Scientist: The target is an HK97 gp10 family phage protein from Acinetobacter: MSWKGYKPTQFALDVIEESEEHVKKIAGVGLQSVVAGSPVMDGAYRGNHRISINEEDHTFDENIKDLGGQSTIAKESAKIVRFKLGDKLYIQNNAPYAIRLENGWSDQAPNGVYSIAFMNMRNVK

The starting minibinder is: MSKKLKESAVKEILDKLKIRPITSSSPDLDDKPYAKLVITNDLKENLKIIKDGIEILIKKKKQ

In silico complex, binder last:
């Protein structure tokens, strides 16, 4: 009901749309956080963050390097656009050393990369 | 309904939806060398929350 002219079906559609945009916002913060927080090495870690929807992406390719992170953000952000309510959205890095980085192995990320991204994503609310 | 009141009603329902990031709860770090975050939502439960919110909103308008 409107509130004059605003029907319950339109309200439901608006909530669904805002929910999807909220998830996309959270995912964007997560992606930006993991890229920006990655230790600067040869660029392989930055180049290997993966967004996937409903089906995990377990790939790691040491030859994909992205020292600045912008190529990775652009490529993986495009995947977020396809998100629909009900989907699972994954952000992951399958580098064999990823867990060591989370434990503070690099001075450039003493509190981890994905751990910090998790905190940032929770604050989007 | 004004734009701000409409946005406030939508935001109230949005805050009730089960959408959140989680980490892998129990990775075997020796056998699974990866970092992962998951954003999950429950479509069936979230649609029910939306439906219930609409019904509450309609009742508020009548009263």

Colleague: Every structure and binding effect here comes from computational prediction, not measurement.

Scientist: What happens with methionine in place of the binder's Leu29 and phenylalanine in place of its Leu57?

Colleague: The mutant is predicted to be neutral, so the parent sequence stays. Neither side chain at loop position 29 steadily touches the target. In the second helix, Phe57 keeps leucine's contacts with target Trp3 and Phe11 and adds Tyr6, but binder Lys6 loses its salt bridge to target Asp14.

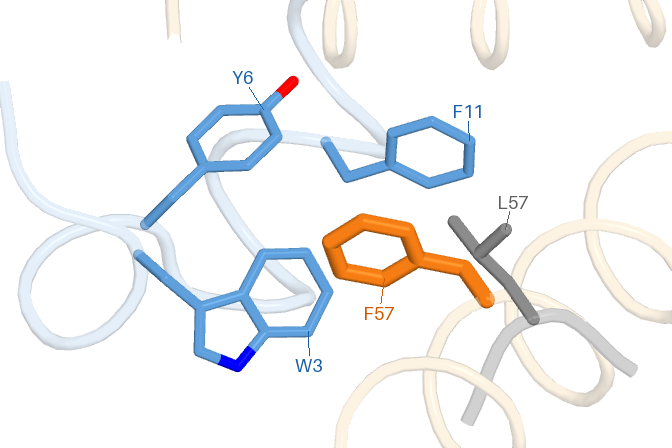
Phenylalanine (new, orange) in place of Leu57 (old, gray), with target Trp3, Tyr6 and Phe11 (blue). In every panel, a dashed line is a polar contact in that particular model; the description keeps to bonds found in a majority of the models.

Scientist: And asparagine in place of Leu43, with isoleucine in place of Leu57?

Colleague: Predicted affinity decreases, and no reliable complex emerges. Binder Leu43, also in the second helix, rests against target Leu85 and Gly86. Polar asparagine may suit that greasy spot poorly, though isoleucine's branching could also disturb packing at 57.

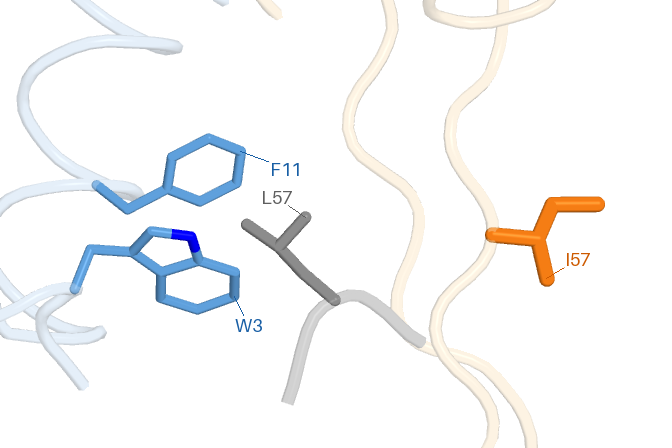
Isoleucine in place of Leu57, overlaid on the earlier pose, with target Trp3 and Phe11.

Scientist: Tyrosine in place of Ile39, and alanine in place of Leu43?

Colleague: This is a poorer predicted binder, with an uncertain pose. Ile39, on the binder's second strand, nestles among target Val23, Ile26, Ala27, Leu89 and Met121. Tyrosine may crowd that pocket, while alanine offers target Leu85 less surface.

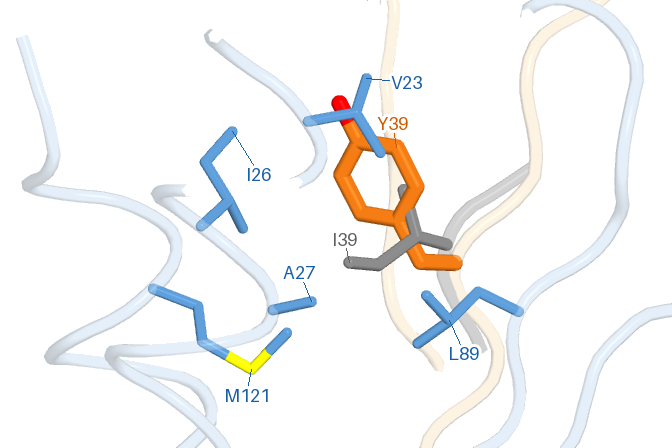
Tyrosine in place of Ile39, with target Val23, Ile26, Ala27, Leu89 and Met121.

Scientist: In the first helix, what about isoleucine in place of Leu5 and valine in place of Ile13?

Colleague: Predicted affinity hardly moves. Binder Leu5 only grazes target Trp3, so there is little to lose, and the smaller Val13 still reaches target Phe11 and Val15.

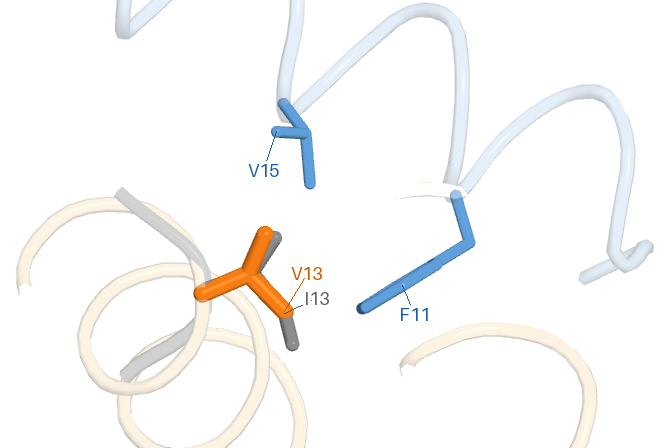
Valine in place of Ile13, with target Phe11 and Val15.

Scientist: Valine in place of Ile22, with phenylalanine in place of Leu57?

Colleague: The predicted effect is neutral. Either residue at first-strand position 22 just brushes target Phe118. Phe57 adds target Tyr6, Lys7 and Pro8, but binder Ile54 loses Pro8, so the ring may merely redistribute packing.

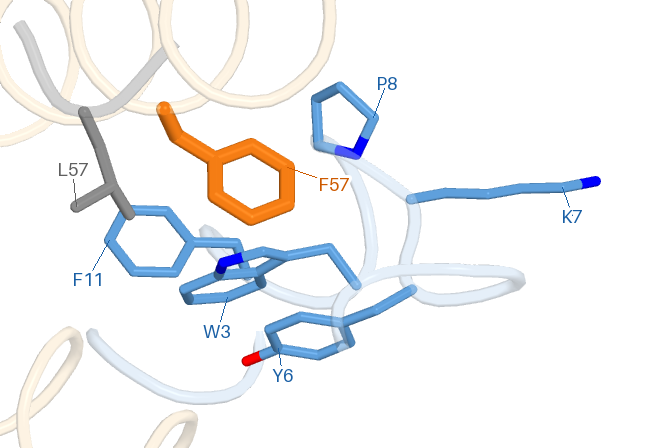
Phenylalanine in place of Leu57, with target Trp3, Tyr6, Lys7, Pro8 and Phe11.

Scientist: How about isoleucine in place of Ala35 and phenylalanine in place of Gly53?

Colleague: That mutant is predicted to bind better and becomes the parent sequence. On the second strand, Ile35 keeps alanine's backbone hydrogen bond to target Asn93 and its packing against Glu102 and Tyr114. In the second helix, Phe53 reaches target Phe11, where glycine made no lasting contact. Either larger side chain could help by burying more nonpolar surface.

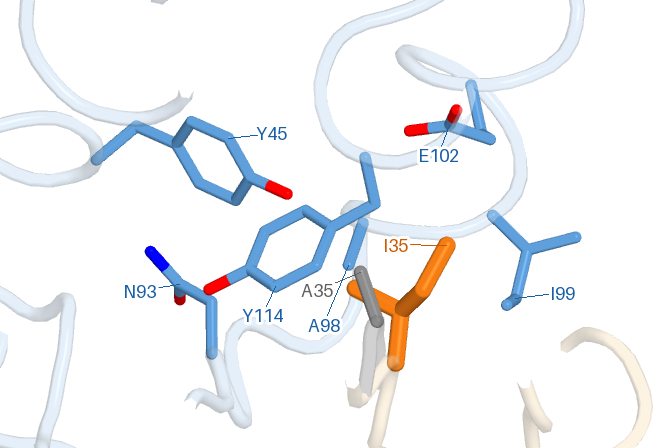
Isoleucine in place of Ala35, with target Asn93, Glu102, Tyr114 and neighbors.

Scientist: Valine in place of Ile13, with glutamine in place of Ile39?

Colleague: Predicted affinity decreases sharply, leaving no dependable pose. Val13 was tolerated earlier, so suspicion falls on Gln39, which would bury a polar amide in the target's hydrophobic pocket.

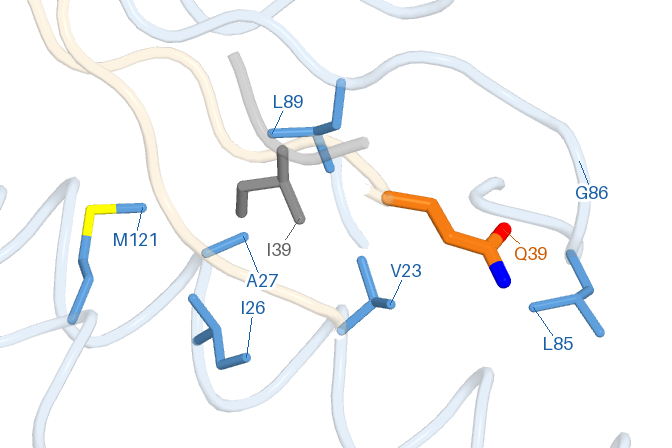
Glutamine in place of Ile39, overlaid on the earlier pose, with target Val23, Ile26, Leu89 and neighbors.

Scientist: Tyrosine in place of Asp28, and glutamine in place of Ile35?

Colleague: The predicted effect is negative, and the placement is uncertain. Asp28, in a binder loop, touches target Ile99 and forms a salt bridge with Arg100. Tyrosine cannot supply that charge, and glutamine puts a polar group beside target Tyr114. Either could matter.

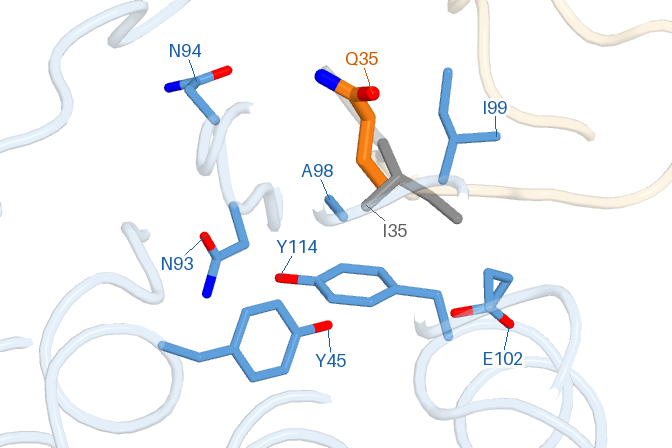
Glutamine in place of Ile35, with target Asn93, Glu102, Tyr114 and neighbors.

Scientist: Leucine in place of Lys11, and asparagine in place of Ser26?

Colleague: It is predicted to bind worse, without a trustworthy pose. The contacts don't explain why: binder Lys11, in the first helix, has no steady partner on the target, and loop residue Ser26 only skims target Ile99.

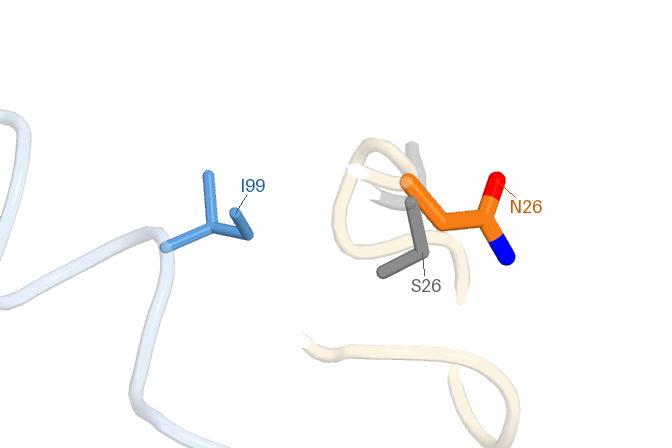
Asparagine in place of Ser26, with target Ile99.

Scientist: Aspartate in place of Ile19, with phenylalanine in place of Ile35?

Colleague: This is a far poorer predicted binder, with no convincing complex. Ile19, on the binder's first strand, lies against target Ser19, His22 and Val23, where burying a charge is probably costly. Phenylalanine may also be too bulky at 35.

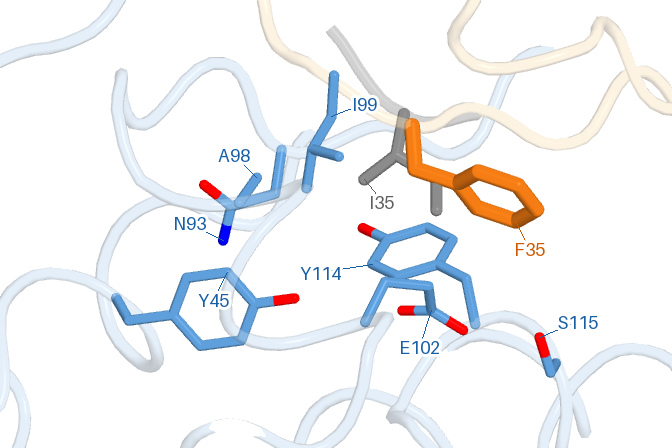
Phenylalanine in place of Ile35, with target Asn93, Glu102, Tyr114 and neighbors.

Scientist: And phenylalanine in place of both Asp28 and Ile35?

Colleague: The pair is predicted to be strongly deleterious, again with an unresolved pose. The charge facing target Arg100 disappears. Both mutants carrying Phe35 fare badly, suggesting limited room beside target Tyr114, though neither isolates that change.

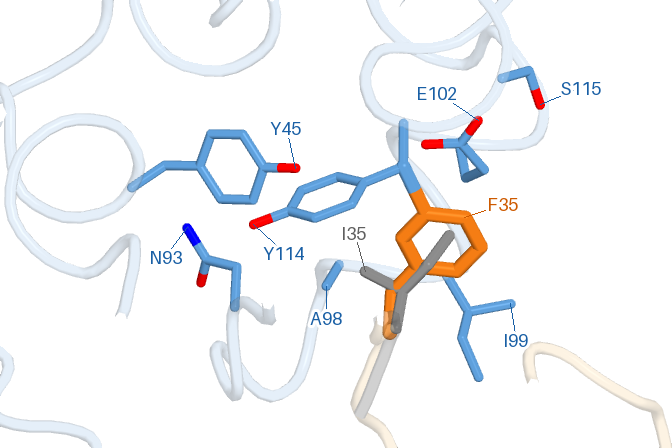
Phenylalanine in place of Ile35, with target Tyr45, Ile99, Tyr114 and neighbors.

Scientist: Serine in place of Ala9, and threonine in place of Ser25?

Colleague: Predicted affinity decreases, and the pose is doubtful. Binder Ala9 lightly touches target Phe11, and loop residue Ser25 grazes target Ile99. Such faint contacts explain little, although serine could weaken the first helix.

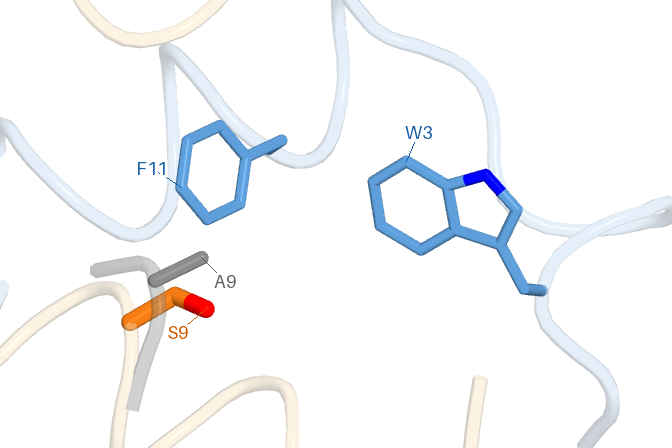
Serine in place of Ala9, with target Trp3 and Phe11.

Scientist: Glutamate in place of Ser26, with leucine in place of Asn46?

Colleague: Predicted affinity increases greatly, making this the parent sequence. In the second helix, Leu46 packs against target Leu85, which asparagine never steadily touched. Glu26 has no stable target contact, and the first helix's contacts shift, with binder Leu5 meeting target Phe11. The leucine pairing is a plausible contributor, but the changes aren't separated.

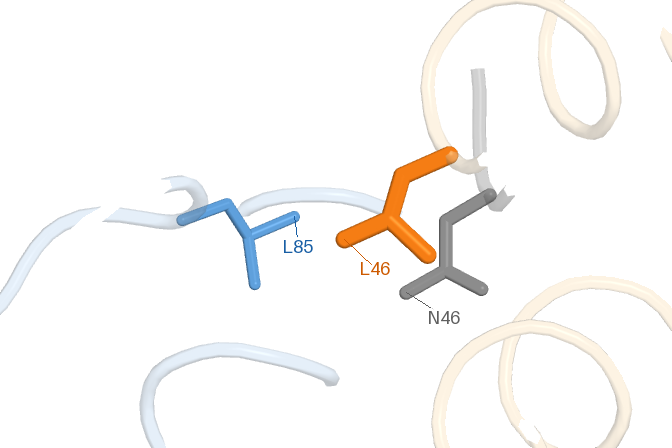
Leucine in place of Asn46, with target Leu85.

Scientist: Isoleucine in place of Leu37, and glutamine in place of Lys61?

Colleague: The mutant is predicted to be beneficial, and the parent sequence takes both changes. Second-strand Ile37 retains the backbone hydrogen bond to target Ile91 and packing on Tyr114, Ala117 and Phe118, and adds Met121. Its branched shape also suits a strand. At the second helix's end, Gln61 trades lysine's contact with target Trp3 for Gly5 and Tyr6, hydrogen bonding to the latter's backbone.

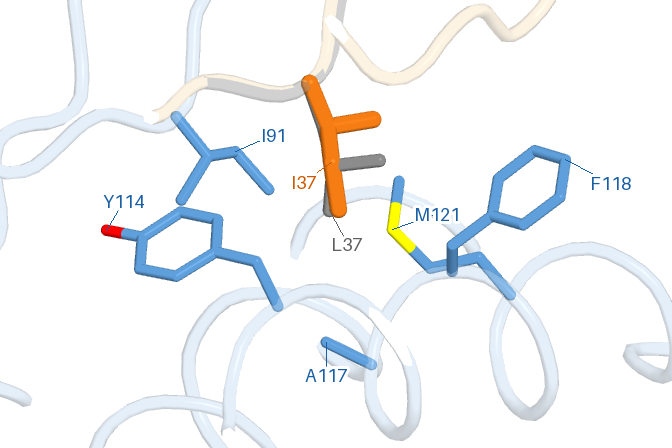
Isoleucine in place of Leu37, with target Ile91, Tyr114, Ala117, Phe118 and Met121.

Scientist: Isoleucine in place of Leu14, with alanine in place of Leu46?

Colleague: Predicted affinity is essentially unchanged, so the parent sequence stands. First-helix Ile14 keeps target His22 and adds Ser19. Ala46 scarcely reaches target Leu85, so being nonpolar may matter more there than size, unless Ile14 compensates.

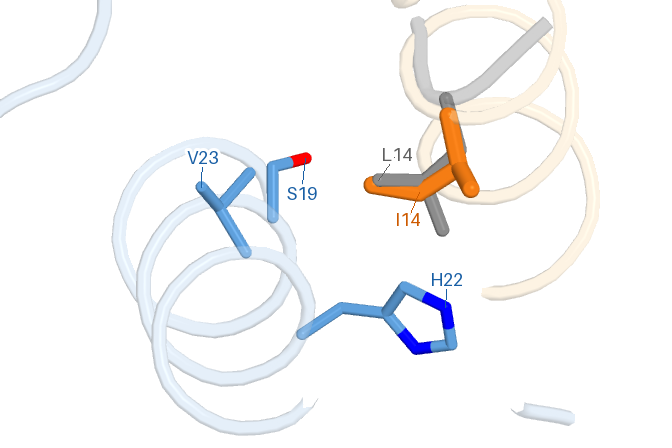
Isoleucine in place of Leu14, with target Ser19, His22 and Val23.

Scientist: Tyrosine in place of Leu5, and aspartate in place of Leu46?

Colleague: It is predicted to bind much worse. Tyr5 loses leucine's contact with target Phe11, Asp46 loses target Leu85, and binder Lys6 gives up a salt bridge to target Glu18. A charge beside Leu85 is probably unfavorable, but tyrosine may share the blame.

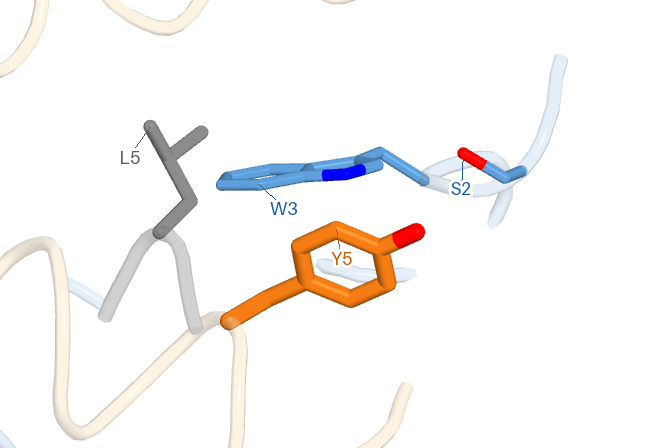
Tyrosine in place of Leu5, the old binder overlaid on the new pose, with target Ser2 and Trp3.

Scientist: Phenylalanine in place of Thr23, and tryptophan in place of Ile58?

Colleague: Together they are predicted to be neutral. On the first strand, Phe23 reaches target Ile99, Glu102 and Tyr114, where threonine had no steady contact. Second-helix Trp58 keeps target Trp3 but loses Pro8, perhaps offsetting that gain.

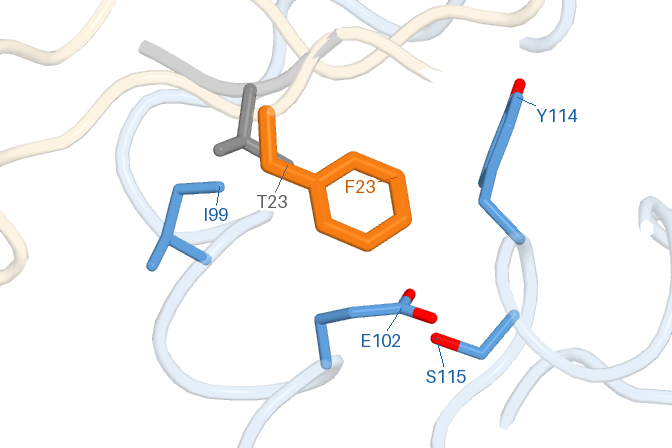
Phenylalanine in place of Thr23, with target Ile99, Glu102, Tyr114 and Ser115.

Scientist: Asparagine in place of Ile35, with tryptophan in place of Ile50?

Colleague: The predicted effect is negative. Asn35 adds a hydrogen bond to the backbone of target Asn93 and touches Ile99, but abandons Glu102 and Tyr114. Second-helix Trp50 keeps target Ala12, Val15 and Ile16 and bonds to Ala12's backbone. The added hydrogen bonds apparently don't repay the lost packing, which includes binder Leu43 against target Leu85.

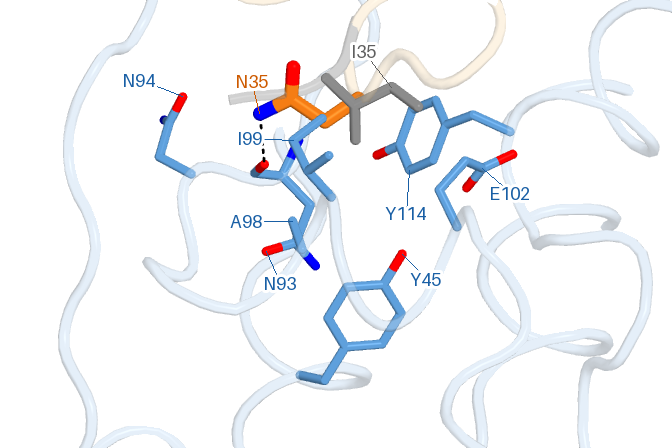
Asparagine in place of Ile35, with target Asn93, Ile99, Glu102, Tyr114 and neighbors.

Scientist: Tyrosine in place of Ile13, and lysine in place of Leu46?

Colleague: Predicted affinity falls steeply, and no credible pose remains. Binder Ile13 only brushes target Val15 and Ser19, but tyrosine might not fit there. Lysine, like aspartate, would bring a charge to target Leu85.

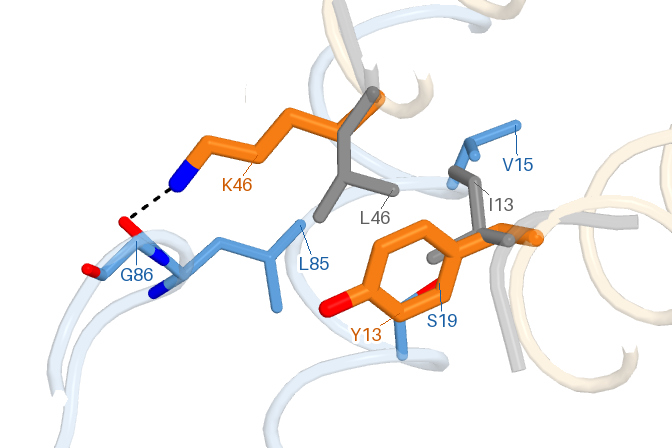
Lysine in place of Leu46 and tyrosine in place of Ile13, with target Val15, Ser19, Leu85 and Gly86.

Scientist: Which sequence is best overall?

Colleague: The one carrying Glu26, Ile35, Ile37, Leu46, Phe53 and Gln61, a far better predicted binder than the start, with a confidently modelled interface: MSKKLKESAVKEILDKLKIRPITSSEPDLDDKPYIKIVITNDLKELLKIIKDFIEILIKKQKQ

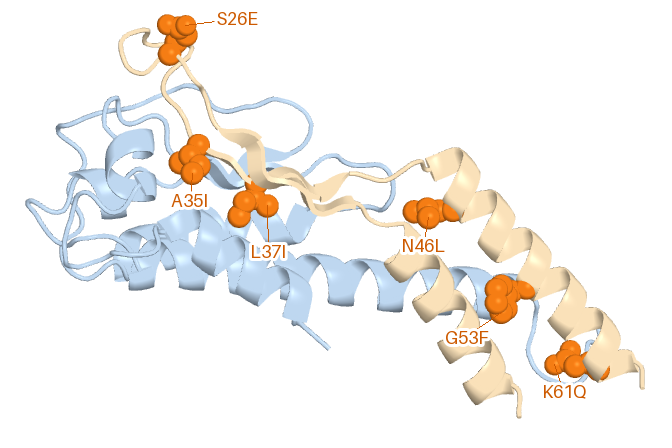
The final complex, target pale blue and binder pale orange, with changed side chains as orange spheres.

Scientist: So what does this target want from a binder?

Colleague: The predictions favor a strand whose backbone pairs with target Asn93, Ile91 and Leu89 through binder positions 35, 37 and 39. Isoleucine suits all three, packing toward target Tyr114, Phe118, Met121 and Val23. They also favor nonpolar helix residues: binder 43 and 46 beside target Leu85, 50 against Val15, and 5, 53 and 57 around Phe11. At the edge, binder Gln61 can hydrogen bond to target Tyr6's backbone.

They argue against polar or aromatic side chains at binder 35 and 39, charges at 19 and 46, and aromatics replacing Asp28. Since every change came paired, these preferences remain inferences, and extra contacts alone don't ensure better predicted binding.